Interviewer: The target is a HEPN domain-containing protein from Cytophagales.

Target sequence: MAFDPRTLINVSKELQTGTTEAHYRSIINRAYYGAFGYIRNKLSIFVDTGSVHMEVIKTLANSESVNKRKISKRLETLFKKRKDADYKHNEQVKLHNCKFCIDEAEDLVKLFDEVD

Starting binder sequence: MNLEFDKELYKSLSEEGKRLYENYFFKKVIKELYKSFLDHFKAIIKSSKGQVSEEEIEEYAKERVKSEMYWYMDEDILFNEDYHEFIDRVLKNL

Predicted structure:
């Protein structure tokens, strides 16, 4: 409760000074968890398993709010990019992938605040 | 973005006219967003010249357009389940 997950997005921006693929993959990971953690906390979803990611996405997708459903689609895209950055070691991660994920994470936080 | 969806005109159109207006309007929105995101990313990477290919700049812009268009597209206004297909088709022809 005291930790603000949005600070992970700031860490992702700080990591941009690095130029290795390990930096890029770390950036994507931090950006995702910043947006996801913030939204999960706002939705009060504290499932104690790896399925929490899909629970947040599904909760948004099933909302009567059109805008929350749109946020769900964008959050799911970001989730898939985080999984790829974590686990697809045969695929290259480049700077433009990182910049997209940072910008998307910031937008998702802003958009969620506007619709909630 | 200077384009606004004209709801009153749209309501007055036939079904065929509505489909033509949607095609026209959202094609223009997509093209303007794409140009804006290209210019944005190019401005950001000026000091990093030689590290980002033109293909990467284009890929960033296309992905950002897709994300933003979810916000503009209303299921009641456009071809429902094929938002991705419409966006991809317009972006392919840029």
């Amino acid at each position: 409760m005291a930790f603000d997950p949005r600070t992970l997005i700031n860490v992702s921006k700080e990591l941009q000074t690095g130029t290795t693929e390990a930096h890029y993959r770390s950036i994507i990971n931090r950006a995702y968890y910043g947006a996801f953690g913030y939204i999960r906390n706002k939705l009060s979803i504290f499932v104690d398993t790896g399925s929490v990611h899909m629970e947040v996405i599904k909760t948004l997708a099933n909302s009567e709010s059109v805008n929350k459903r749109k946020i769900s689609k964008r959050l799911e895209t970001l989730f898939k990019k985080r999984k790829d950055a974590d686990y697809k070691h045969n695929e290259q991660v480049k700077l433009h992938n990182c910049k997209f994920c940072i910008d998307e994470a910031e937008d998702l936080v802003k958009l969620f605040d506007e619709v909630d | 973005m200077n384009l606004e969806f004209d709801k009153e005109l749209y309501k007055s159109l036939s079904e065929e006219g509505k489909r033509l207006y949607e095609n026209y309007f959202f094609k223009k929105v997509i093209k303007e967003l794409y140009k804006s995101f290209l210019d944005h990313f190019k401005a950001i990477i000026k000091s990093s010249k030689g590290q980002v290919s033109e293909e990467e700049i284009e890929e960033y812009a296309k992905e950002r357009v897709k994300s933003e268009m979810y916000w503009y597209m209303d299921e009641d206004i456009l071809f429902n389940e094929d938002y991705h297909e419409f966006i991809d088709r317009v972006l392919k022809n840029l």

Designer: Every structure and every effect on binding here is a computational prediction, not a measurement.

Interviewer: Does E63F make the binder less effective at binding the target?

Designer: Yes, it is predicted to be less effective. The binder's Glu63, on its third helix, forms a salt bridge with target Lys81 and rests against target Phe100. Phenylalanine cannot pair with that charge, which may matter, but the variant has no reliable pose to examine. The parent sequence stays.

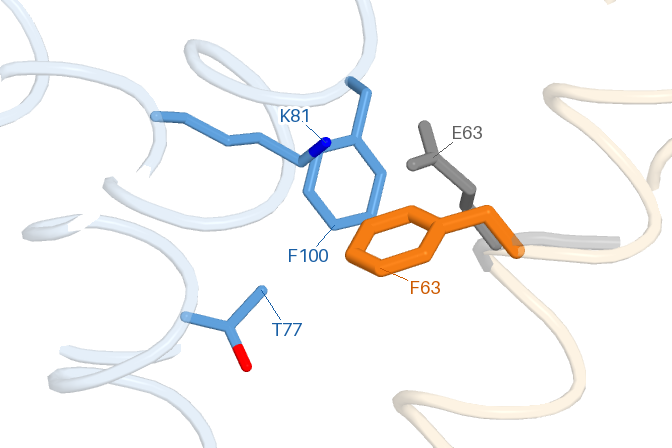
E63F near target Lys81 and Phe100, with the old side chain gray, the new one orange and target residues blue. Each close-up shows one of several predicted models, with close polar atoms joined by dashes; a bond that most other predictions lack is treated as absent in the text.

Interviewer: Is it correct to say that E56W, E63F, E68T and M73I together outperform the parent sequence?

Designer: No, they are predicted to underperform, with no dependable pose. Binder Glu56 gives up a side chain that hydrogen-bonds to target His96, Glu68 loses a negative charge close to target Asp107, and loop residue Met73 only grazes target Lys70 to begin with. E63F is unfavorable alone, so we learn little about the other three.

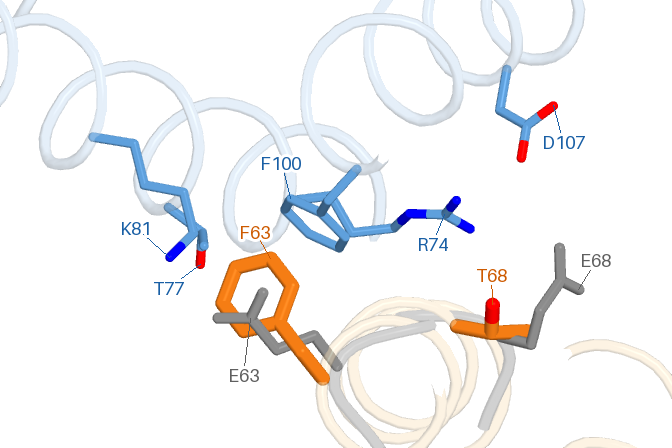
E63F and E68T with target Arg74, Lys81, Phe100 and Asp107.

Interviewer: Any binding benefit from E63W?

Designer: None, it is a predicted liability. Tryptophan also removes the charge facing target Lys81, and again the binder finds no convincing placement. A large aromatic here seems a poor trade in this parent sequence, even beside target Phe100.

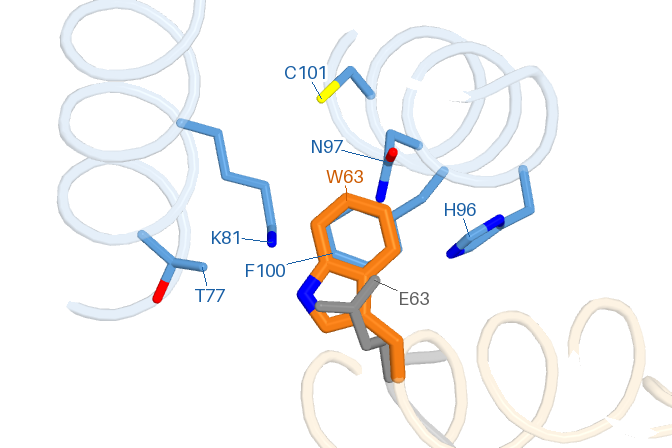
E63W with target Lys81, His96 and Phe100.

Interviewer: What would you expect from Y70F?

Designer: Expect weaker binding, with an uncertain pose. Binder Tyr70, on the third helix, lies against target Arg74 and has a backbone hydrogen bond with target Lys70. Phenylalanine could in principle keep both, so these contacts don't explain the cost of losing the hydroxyl.

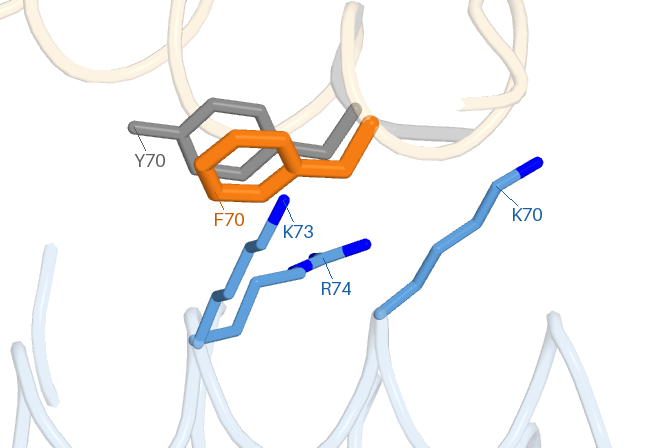
Y70F with target Lys70, Lys73 and Arg74.

Interviewer: Does G50N make the binder less effective?

Designer: No, more effective in the prediction. Binder Gly50 sits in a loop with no lasting target contact, whereas asparagine reaches target Leu95. Binder Glu56 also gains a salt bridge with target Lys94, so the replacement may help settle this end of the interface. This becomes the parent sequence.

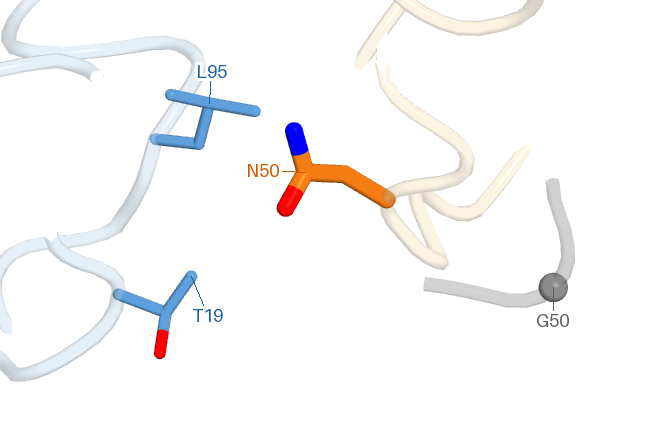
G50N with target Thr19 and Leu95.

Interviewer: Is it correct to say that K11E, L38E, E68Y and M73F together beat the parent sequence?

Designer: No, predicted performance is on par. Binder positions 11 and 38, on the first and second helices, stay off the target, and position 73 still just brushes target Lys70. Glu68 by now pairs with target Arg74 while sitting near the like charge of Asp107. Tyrosine loses both the attraction and the repulsion, which may cancel. Elsewhere, binder Glu56 gains a hydrogen bond while Tyr70 and Trp71 lose some packing. Nothing carries forward.

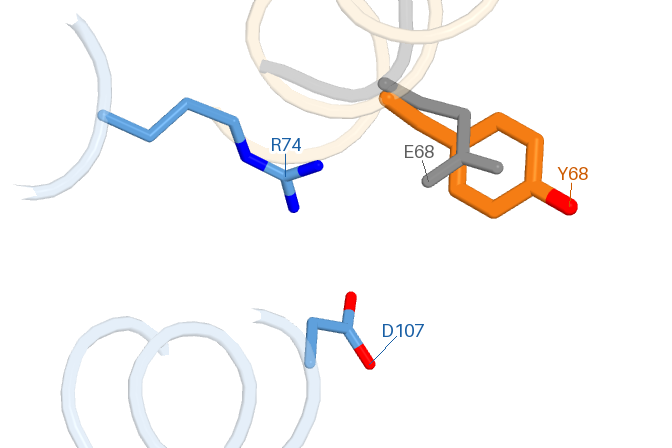
E68Y with target Arg74 and Asp107.

Interviewer: Any binding benefit from S67G?

Designer: None, it is a major predicted liability, and no trustworthy pose emerges. Binder Ser67 hydrogen-bonds to target Arg74 and Glu104 from the third helix. Glycine lacks the hydroxyl and also tends to loosen helices, and either could contribute.

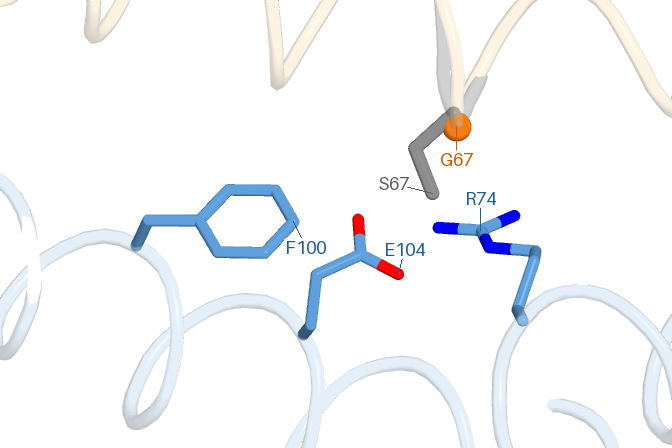
S67G with target Arg74, Phe100 and Glu104.

Interviewer: What would you expect from F41Y?

Designer: Expect stronger binding. On the binder's second helix, tyrosine lies against target His96 and Lys99 just as phenylalanine does. Neighboring binder His40 gains a hydrogen bond to Lys99, while Glu56 loses packing against target Lys94. A more polar ring may suit these polar partners, though no bond from the new hydroxyl shows up. F41Y joins the parent sequence.

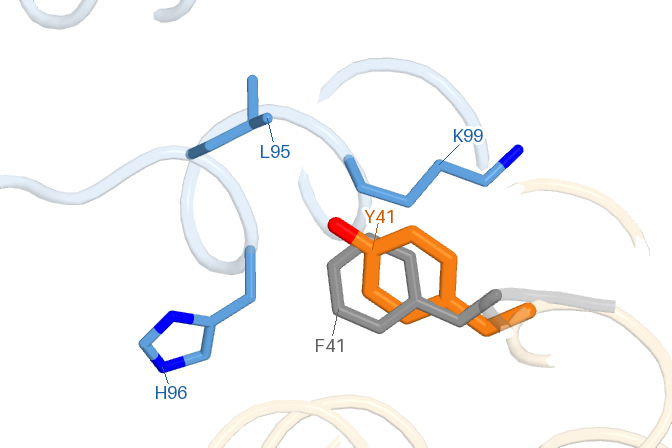
F41Y with target Leu95, His96 and Lys99.

Interviewer: Do E59M, E63T, Y70L and E75D together make the binder less effective?

Designer: Yes, far less effective by prediction, with no reliable pose. All four alter binder residues that touch the target: Glu59 hydrogen-bonds to His96, Glu63 pairs with Lys81, Tyr70 lies against Lys73 and Arg74, and Glu75, in a loop, pairs with Arg69. The set removes two charges and a ring and shortens an acid, so the blame can't be assigned.

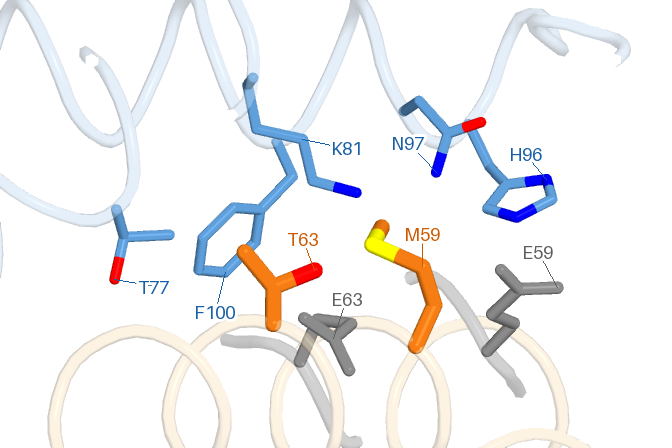
E63T and E59M with target Lys81, His96 and Phe100.

Interviewer: Is it correct to say that H40Y, I44V, E63D and E68Q together outperform the parent sequence?

Designer: Yes, they are predicted to outperform it. On the binder's second helix, Tyr40 keeps histidine's hydrogen bond to target Lys99 and adds packing, while Val44 sits against that lysine, which isoleucine only skims. Binder Asp63 stays on target Phe100 but loses the Lys81 salt bridge, so that bridge is dispensable here. Neutral Gln68 gives up the pairing with target Arg74 but escapes the repulsion from Asp107. A snugger fit around Lys99 is a plausible reason, though no replacement is isolated. All four enter the parent sequence.

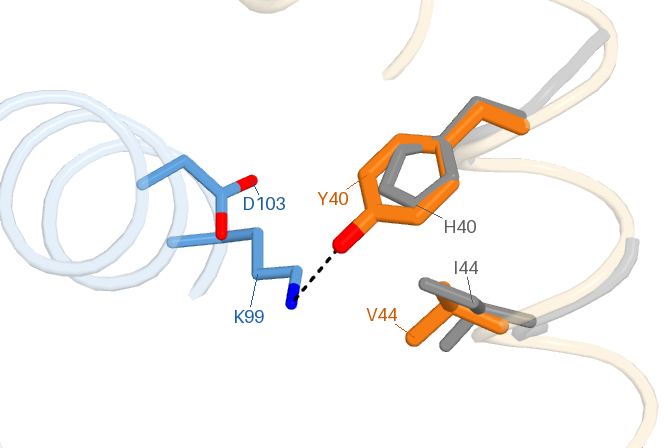
H40Y and I44V with target Lys99 and Asp103.

Interviewer: Any binding benefit from N50Y, D63Q, R64A and Y70A together?

Designer: None, they are a severe predicted liability and leave the pose unresolved. Binder Arg64, on the third helix, forms salt bridges with target Glu104 and Asp107 and lies against Phe100 and Asp103, a reach alanine cannot match. The binder also loses the Tyr70 ring and changes its contacts with target Leu95 and Phe100 at positions 50 and 63. Arg64 is a reasonable suspect, but only one of several.

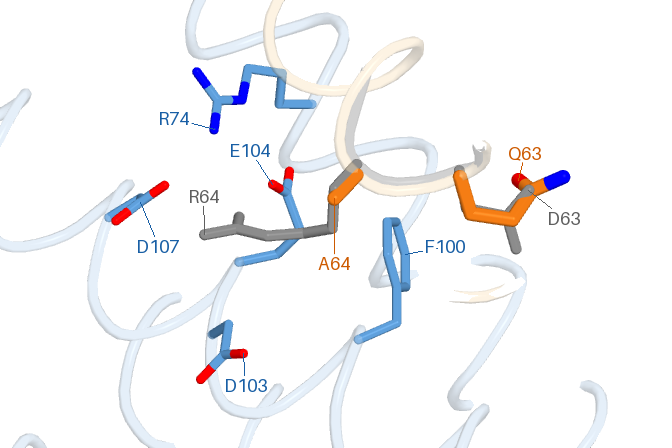
R64A and D63Q with target Phe100, Asp103, Glu104 and Asp107.

Interviewer: What would you expect from S67G in the present parent sequence?

Designer: Expect much weaker binding. This time there is a pose to read: binder Gly67 loses the hydrogen bonds to target Arg74 and Glu104 and only grazes Arg74. Binder Trp71, a helical turn away, also loses contact with target Asn67. The serine probably helps seat this stretch of helix, so it stays.

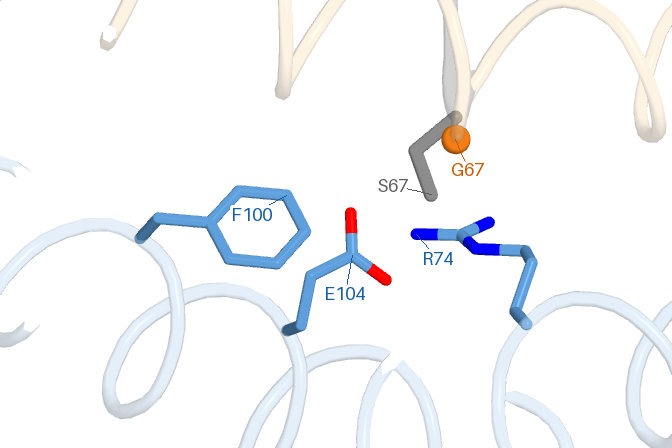
S67G with target Arg74, Phe100 and Glu104.

Interviewer: Do V44W, E56S, D63F and Q68N together make the binder less effective?

Designer: Yes, the prediction is less effective, despite added contacts. Binder Trp44 reaches target Leu95 as well as Lys99, Phe63 stays against target Phe100, and Asn68 only brushes its target neighbors. Binder Tyr40 and Tyr70 gain contacts too. But binder Ser56 trades the salt bridge with target Lys94 for a hydrogen bond to His96. That trade, or phenylalanine at 63 again, could be the cost.

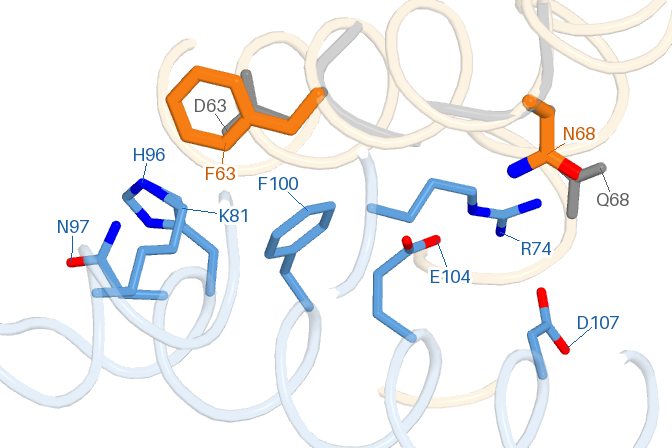
D63F and Q68N with target Arg74, Phe100, Glu104 and Asp107.

Interviewer: Is it correct to say that Y70K outperforms the parent sequence?

Designer: No, it is predicted to underperform badly, with no credible pose. The ring of binder Tyr70 lies against target Lys73 and Arg74, and lysine would put a positive charge among them. Repulsion may add to the damage, but phenylalanine also falls short, so tyrosine itself seems preferred.

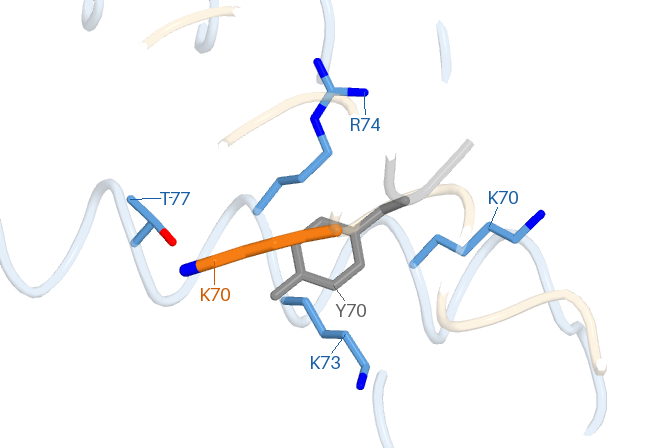
Y70K with target Lys70, Lys73 and Arg74.

Interviewer: Any binding benefit from L78E?

Designer: No predicted benefit, no harm. Neither side chain at this binder loop position holds a contact with the target. Binder Ser67 picks up packing against target Phe100, to no apparent effect, and the parent sequence stays.

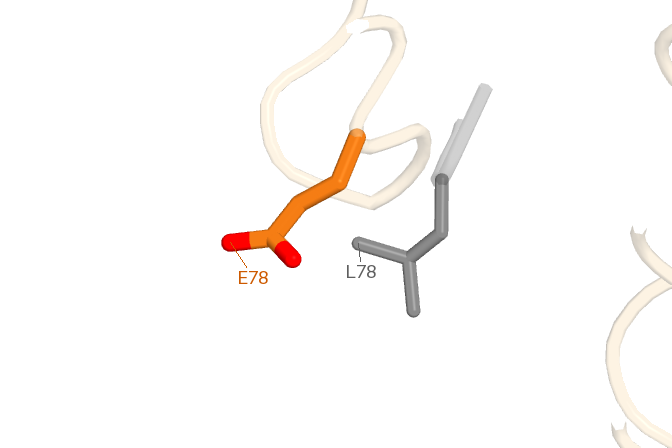
L78E, with no target residue close enough to draw.

Interviewer: What would you expect from N2K?

Designer: Expect roughly unchanged binding. Position 2 is in the binder's N-terminal loop, where neither asparagine nor lysine engages the target, so the added charge has no partner. It isn't kept.

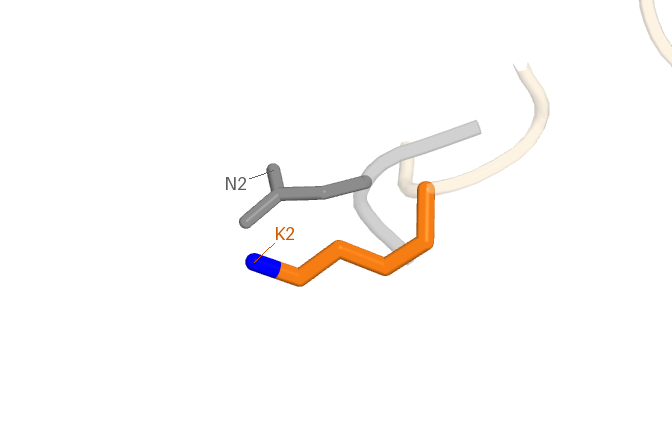
N2K, with no target residue close enough to draw.

Interviewer: Does K18R make the binder less effective?

Designer: No, it is predicted to be about equally effective. One positive side chain replaces another on the binder's second helix, off the interface. Binder Ser67 again gains contact with target Phe100 without changing the outcome, and the parent sequence stays.

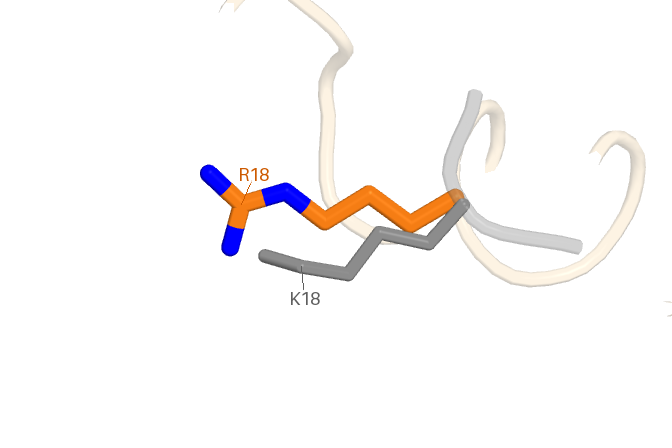
K18R, with no target residue close enough to draw.

Interviewer: Which design comes out best overall?

Designer: The one carrying H40Y, F41Y, I44V, G50N, E63D and E68Q. It is predicted to bind far better than the start, with a confidently modelled interface.

Final binder sequence: MNLEFDKELYKSLSEEGKRLYENYFFKKVIKELYKSFLDYYKAVIKSSKNQVSEEEIEEYAKDRVKSQMYWYMDEDILFNEDYHEFIDRVLKNL

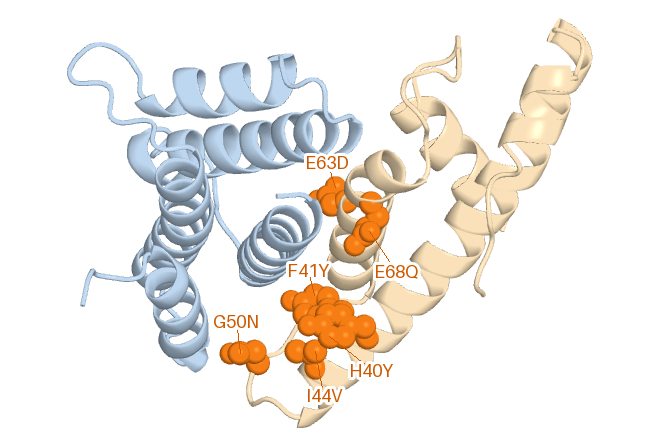
The final complex, with the target pale blue, the binder pale orange and side chains that differ from the start as orange spheres.

Interviewer: What does this target want from a binder?

Designer: The predictions favor polar aromatics and a compact hydrophobic side chain around target Lys99, supplied by binder Tyr40, Tyr41 and Val44, with Asn50 reaching target Leu95. Along the binder's third helix, they favor a small hydrogen-bonding serine at 67 for target Arg74 and Glu104, and tyrosine at 70 against target Lys73 and Arg74. Aspartate at 63 and neutral glutamine at 68 are supported only as part of a group.

Other contacts are never changed alone, so their value is inferred from the modelled structure. Binder Glu56, Glu59 and Glu75 offer acids to target Lys94, His96 and Arg69, and binder Arg64 answers target Glu104 and Asp107. Binder Tyr60 lies on target Lys99 and Phe100 and hydrogen-bonds to Asp103, while binder Trp71 covers the hydrophobic target residues Ile71 and Leu111.

The predictions argue against glycine at binder position 67, large aromatics at 63 and replacing Tyr70, especially with lysine. The replacements at 2, 18 and 78, away from the target, bring no predicted gain.